Student: The target is a Streptomyces flavin reductase family protein, or possibly one domain of it: MNTLISETVSTPAEVFAEAMSSLVSGVAAVTARTASGDPCGLLVSSICSYSAAPPSVLVAVDRSARSYDALLRAPEFGVHLLGADQQELARVFASRSDDKFGGRRWEWDGAVPRLAGSLVYLRCATSRIVEHGDHAVLIGEVASCGTAPGEPLVYFRRALDWRLDVG

The starting design is an antibody Fv, numbered sequentially along each chain: VH: QVQLKESGPGLVAPSQSLSITCTVSGFSLTDYDVHWVRQPPGKGLEWLGVIYSEGSKDYNSALMSRVSISKDNSKSQVFLKMKSLQTDDTAMYYCARQIYDFLYHGYGMDYWGQGTSVTVSS VL: QAVVTQESALTTSPGETVTLTCRSSTGAVTIINGANWVQEKPDHLFTGLIGGTLFRIPGVPARFSGSLIGDKAALTITGAQTEDEAIYFCALLYNDDWVFGGGTKLTVL

How does it sit?

Tutor: The structures and binding effects here are all computed estimates, not measurements. Heavy-chain CDR-H3 reaches target L43, Y155 and L160, while CDR-H2 lies along the target loop around S97. The light chain meets the helix carrying target A13 and A17, and its CDR-L3 faces target R66 and R96.

Student: The first trial is heavy-chain S56I. This CDR-H2 serine hydrogen-bonds to target S97 and the backbone of D98. Is predicted binding weaker or stronger?

Tutor: Much weaker, and the complex cannot be placed reliably. Isoleucine has no hydroxyl for those bonds, and its branched bulk probably suits this polar loop poorly.

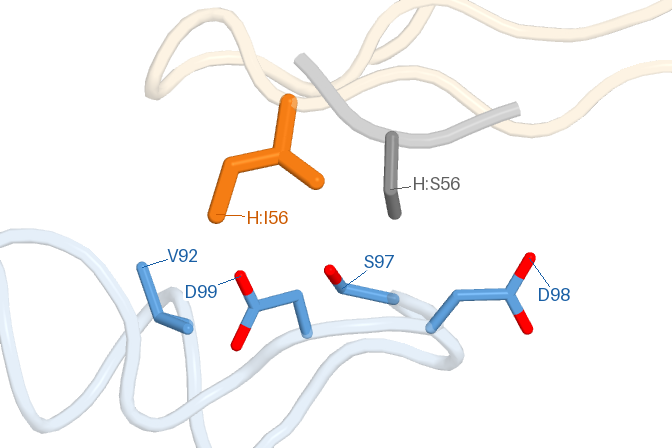
Heavy-chain S56I near target S97 and D98, with the old side chain gray, the new one orange and target residues blue. In every panel, a dashed line is a polar contact in that particular model; a bond that most other predictions lack is treated as absent in the text.

Student: Heavy-chain S53, also in CDR-H2, only grazes target V92. Does S53R strengthen predicted binding?

Tutor: No, it stays about the same. Arginine contacts target R91, V92 and S95 and hydrogen-bonds to the R91 backbone, but heavy-chain S56 loses its bond to target S97. The gains and the loss may cancel.

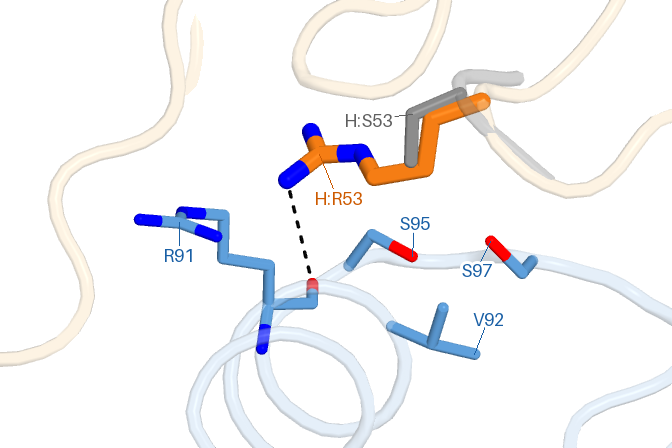
Heavy-chain S53R with target R91, V92, S95 and S97.

Student: Heavy-chain F102 rests against target L43, Y155 and L160, and the backbone of light-chain N95 hydrogen-bonds to target R96. Which is expected to bind more tightly, heavy-chain F102R with light-chain N95D, or the best design so far?

Tutor: The best design so far, by a wide margin. The variant has no dependable binding position. Putting a charge into a hydrophobic patch is the likelier cause, though the two substitutions are not separated.

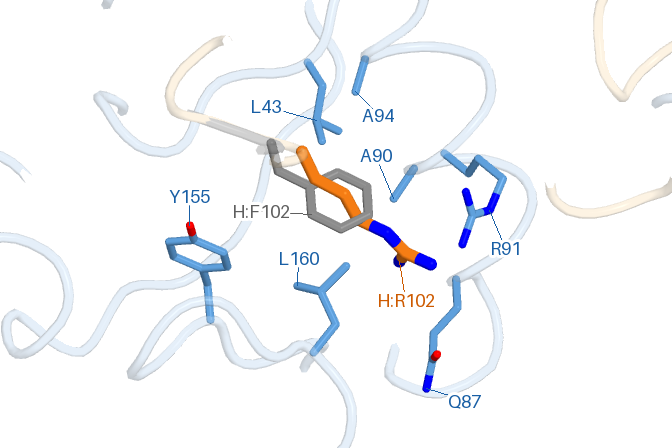
Heavy-chain F102R with target residues including L43, Y155 and L160.

Student: Heavy-chain E54 touches target V92, S97 and D99 and hydrogen-bonds to S97. How does E54N change predicted affinity?

Tutor: It rises, and this becomes the best design so far. Asparagine keeps the V92 contact and S97 bond and adds a bond to the target D99 backbone, although heavy-chain S56 loses its bond to target D98. Removing a negative charge beside two target aspartates probably helps.

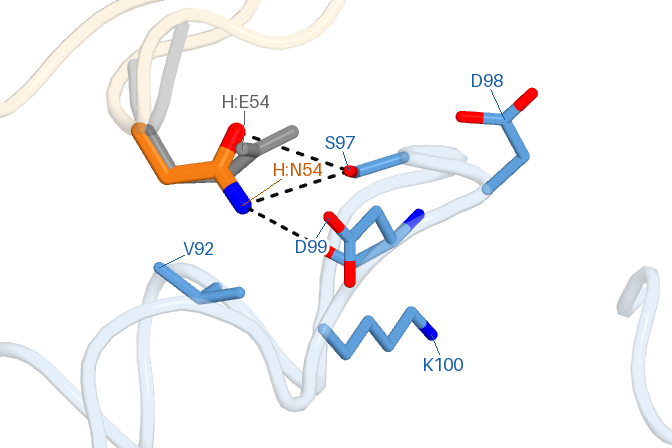
Heavy-chain E54N with target V92, S97, D98 and D99.

Student: With heavy-chain N54 bonded to target S97 and D99, and heavy-chain S56 to S97, is N54D plus S56R expected to bind worse?

Tutor: Yes, far worse, with no trustworthy arrangement of the complex. Aspartate returns negative charge to an acidic neighborhood, and arginine may be too large for the serine's place. Either could be responsible.

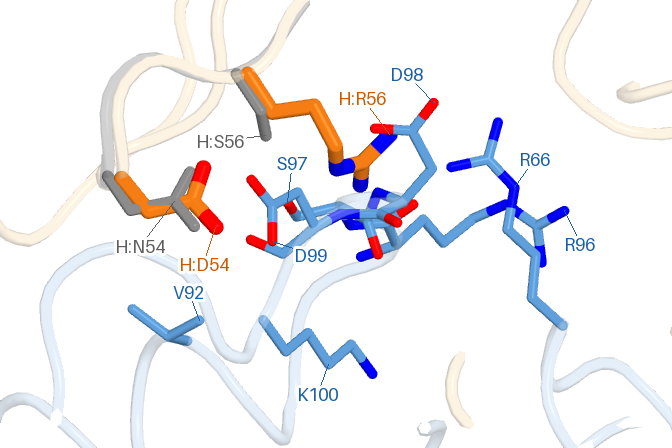
Heavy-chain N54D and S56R, laid onto the earlier design's pose, near target S97, D98 and D99.

Student: Take those same two loop-binding residues and make heavy-chain N54E and S56N. Weaker or stronger in the prediction?

Tutor: Much weaker. Both still bond to target S97, and the bond to the target D99 backbone passes from position 54 to the new asparagine. The restored charge may account for part of the drop, but the contacts do not explain its size.

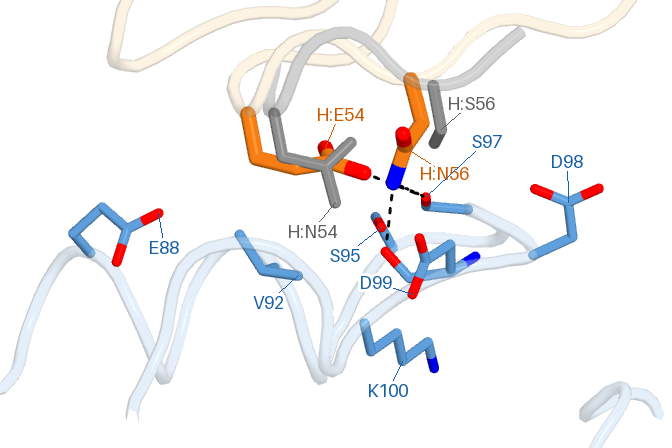
Heavy-chain N54E and S56N with target V92, S97, D98 and D99.

Student: Heavy-chain L103 in CDR-H3 leans on target Y155. Does L103T, together with heavy-chain N54S at the S97 loop, strengthen modelled binding?

Tutor: No, it gets far weaker. Threonine hydrogen-bonds to target Y155 and touches A17, and heavy-chain Y107 gains contacts with target A94 and S95. Serine keeps the S97 bond but misses the D99 backbone. That loss, or giving up leucine's hydrophobic bulk, may outweigh the additions.

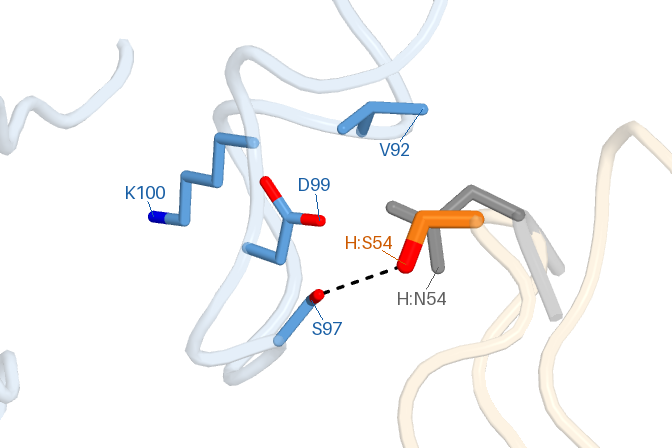
Heavy-chain N54S with target V92, S97, D99 and K100.

Student: Again heavy-chain L103 lies against target Y155, while light-chain L54 in CDR-L2 touches target A13. Compare heavy-chain L103R plus light-chain L54V with the best design so far: which is predicted to bind more tightly?

Tutor: The variant, so both substitutions carry forward. Arginine keeps the Y155 contact and hydrogen-bonds to target S25, S45 and the backbones of M20 and L23. Its length seems to bring it to polar groups that leucine cannot use. Valine still touches A13. Heavy-chain Y104 gains target F16, while heavy-chain N54 loses its S97 bond.

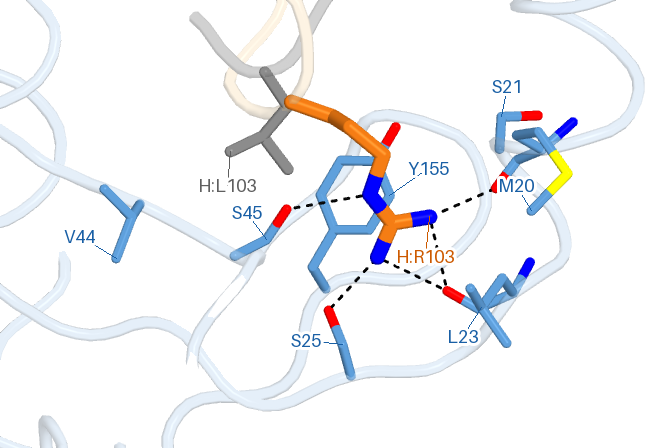
Heavy-chain L103R with target M20, L23, S25, S45 and Y155.

Student: What happens to predicted affinity with heavy-chain R103L alone, replacing the arginine that makes those bonds?

Tutor: It falls. Leucine retains only target Y155, and heavy-chain Y104 loses target F16. Since light-chain V54 stays in place, this isolates a benefit from arginine, most likely its hydrogen bonds.

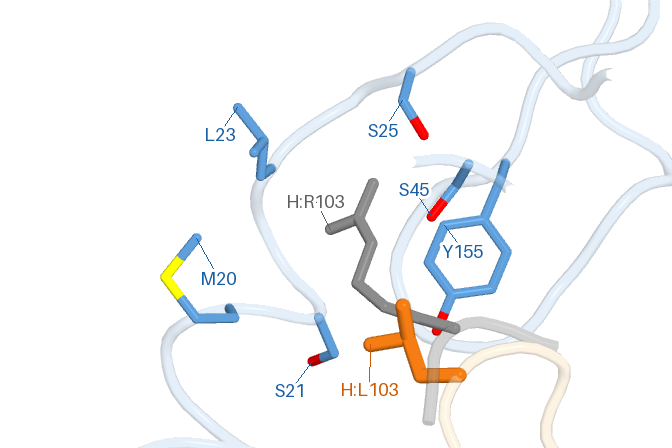
Heavy-chain R103L with target M20, L23, S25, S45 and Y155.

Student: Heavy-chain D31 in CDR-H1 starts out with a salt bridge to target R91. Is D31E expected to bind worse?

Tutor: No, about equally, so aspartate stays. Glutamate touches R91 without the salt bridge, suggesting that this pairing contributes little.

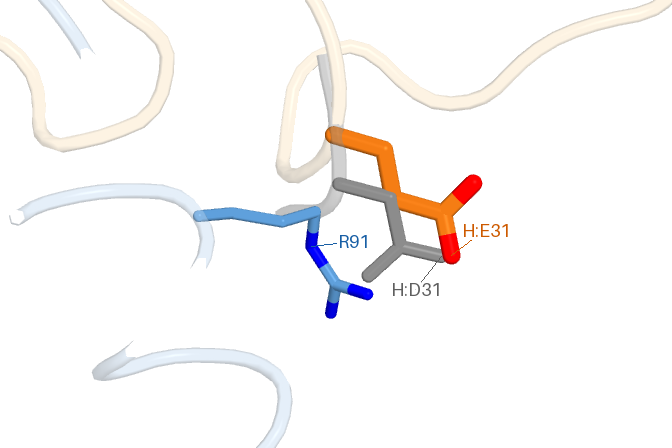
Heavy-chain D31E beside target R91.

Student: Heavy-chain S53 just brushes target V92, and light-chain G34 in CDR-L1 has no consistent contact. Is predicted binding weaker or stronger with heavy-chain S53L and light-chain G34L?

Tutor: Stronger, and both are kept. Heavy-chain L53 nestles against target R91 and V92, light-chain L34 reaches target S64, and heavy-chain N54 regains its S97 bond. The leucines plausibly fill unused space, but neither can take the credit alone.

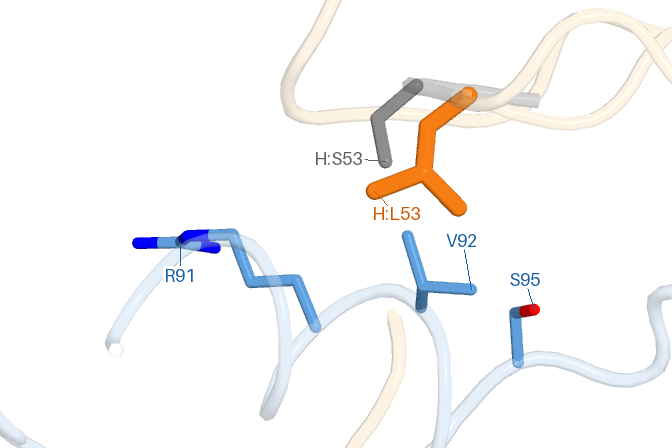
Heavy-chain S53L with target R91, V92 and S95.

Student: Light-chain Y94 in CDR-L3 makes no lasting contact with the target. Does Y94H strengthen predicted binding?

Tutor: No, it stays about the same, and tyrosine remains. Heavy-chain Y100 picks up target S95, but the histidine itself stays clear of the target, which probably explains the indifference.

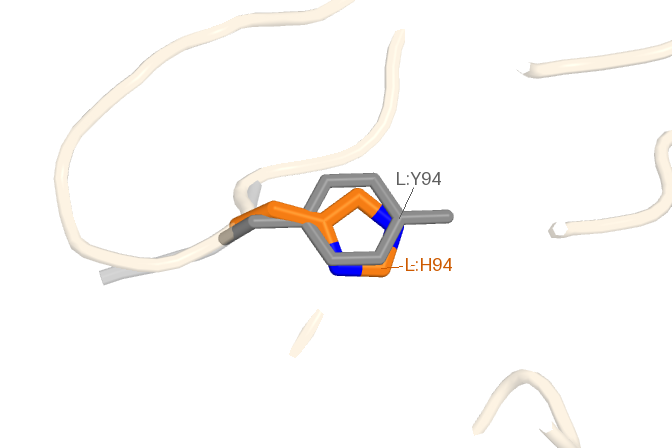
Light-chain Y94H, with no target residue close enough to draw.

Student: Heavy-chain L53 contacts target R91 and V92, and light-chain I32 contacts target R63 and S64. Which should bind more tightly in the prediction, heavy-chain L53P with light-chain I32M, or the best design so far?

Tutor: The best design so far. Proline only skims target S95, methionine keeps R63 but loses S64, and heavy-chain N54 again drops its S97 bond. Both sites lose contact, and proline may also distort CDR-H2.

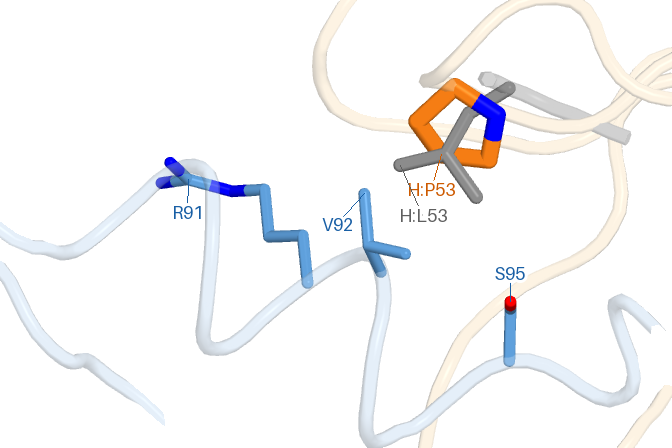
Heavy-chain L53P with target R91, V92 and S95.

Student: Heavy-chain D58 forms a salt bridge with target R66, though it sits near the like-charged D98. Light-chain L93 lies against target R96. How does predicted affinity respond to heavy-chain D58G with light-chain L93D?

Tutor: It falls sharply. The new aspartate forms a salt bridge with R96, but glycine makes no steady contact. Heavy-chain Y107 also loses target A94 and light-chain L34 loses target S64, while light-chain F55 gains target A13. The new charge pair apparently cannot repay the losses, though the blame cannot be divided.

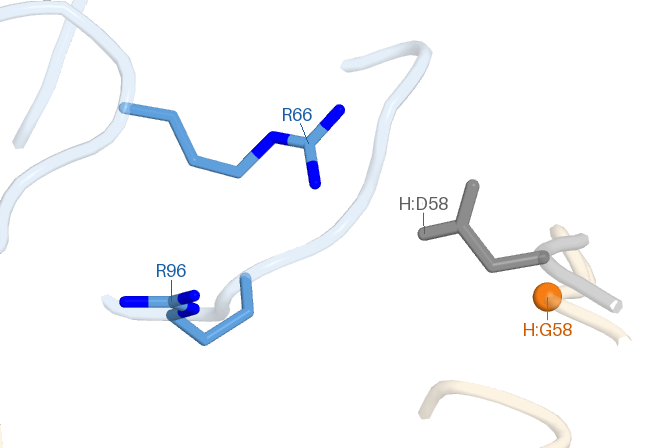
Heavy-chain D58G with target R66 and R96.

Student: Light-chain D96 forms salt bridges with target R66 and R96. Is D96N expected to bind worse?

Tutor: No, about equally, and aspartate is retained. Asparagine hydrogen-bonds to both arginines, so a neutral polar partner seems sufficient.

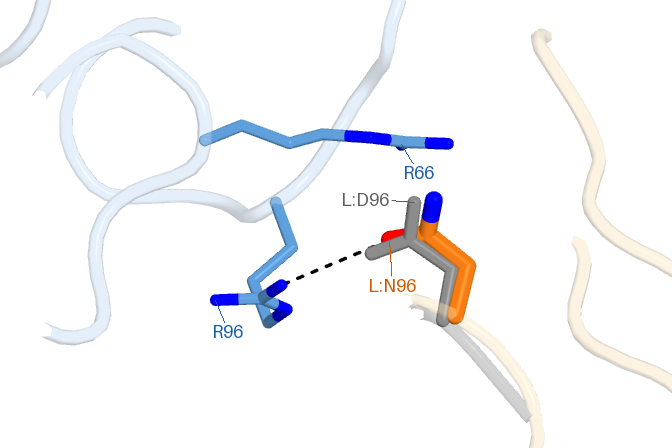
Light-chain D96N with target R66 and R96.

Student: Heavy-chain Y52 lies against target R96 and S97. Weaker or stronger predicted binding with Y52F?

Tutor: Neither, so tyrosine stays. Phenylalanine keeps both contacts, although light-chain L34 loses target S64. The hydroxyl appears dispensable here.

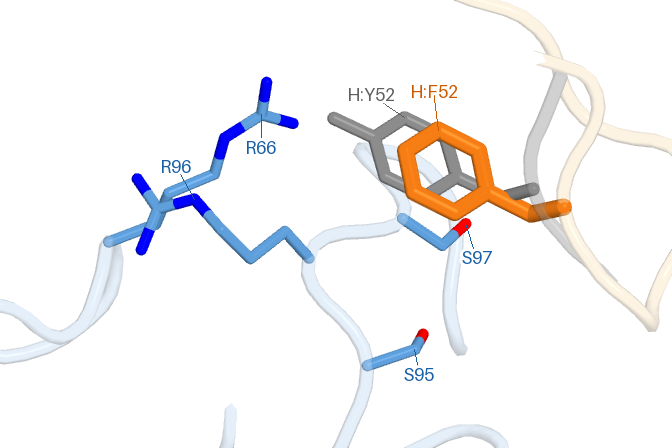
Heavy-chain Y52F with target R66, R96 and S97.

Student: Heavy-chain L53 touches target R91 and V92, and heavy-chain H105 in CDR-H3 touches target D62. Does L53W with H105R strengthen modelled binding?

Tutor: No, it becomes far weaker. Tryptophan keeps R91 but loses V92, and arginine finds no steady partner despite the acidic D62. Heavy-chain Y100 gains target S95. Either replacement may be too large for its site.

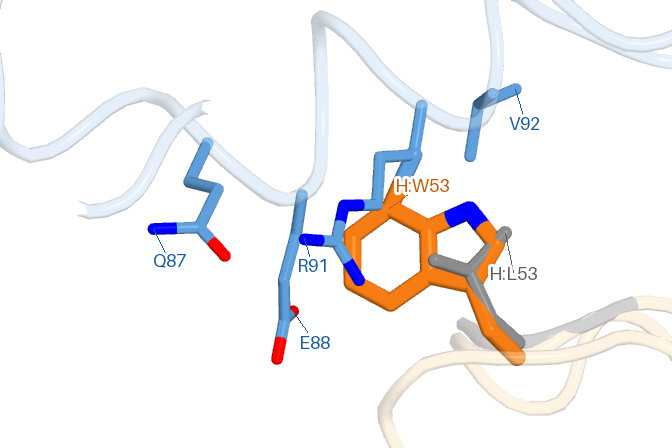
Heavy-chain L53W, with the old binder laid onto the new pose, near target E88, R91 and V92.

Student: Which design comes out best overall?

Tutor: The one with heavy-chain S53L, E54N and L103R and light-chain G34L and L54V. It is predicted to bind far better than the start, with a confidently modelled interface. Its sequence is: VH: QVQLKESGPGLVAPSQSLSITCTVSGFSLTDYDVHWVRQPPGKGLEWLGVIYLNGSKDYNSALMSRVSISKDNSKSQVFLKMKSLQTDDTAMYYCARQIYDFRYHGYGMDYWGQGTSVTVSS VL: QAVVTQESALTTSPGETVTLTCRSSTGAVTIINLANWVQEKPDHLFTGLIGGTVFRIPGVPARFSGSLIGDKAALTITGAQTEDEAIYFCALLYNDDWVFGGGTKLTVL

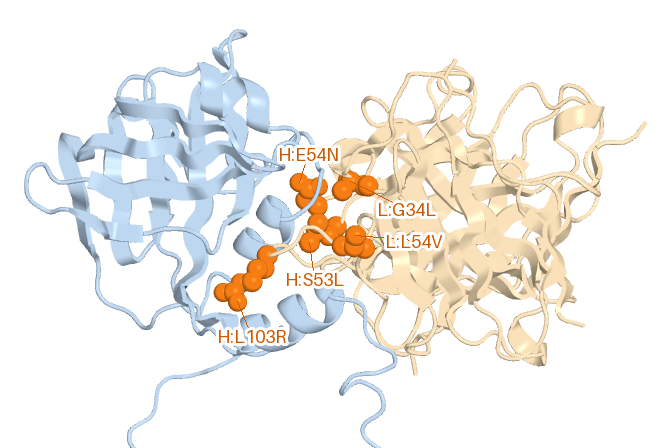
The whole final complex, with the target pale blue, the binder pale orange and side chains that differ from the start as orange spheres.

Student: So what does this target want from a binder?

Tutor: In CDR-H3, the predictions favor arginine at heavy-chain 103, bonding to target S25, S45 and nearby backbone, beside phenylalanine at heavy-chain 102 against target L43, Y155 and L160. Along the target S97 loop they favor neutral polar residues: asparagine at heavy-chain 54 and serine at 56. These two and the arginine have support from single substitutions.

Evidence from paired substitutions favors leucines at heavy-chain 53 and light-chain 34, and keeping heavy-chain D58 and light-chain L93 against target R66 and R96. Heavy-chain 31 and 52 and light-chain 94 and 96 tolerate the conservative changes tried.

The predictions argue against acidic residues at heavy-chain 54 and larger ones at 56. Less certainly, they disfavor charge at heavy-chain 102, proline or tryptophan at 53, and arginine at 105.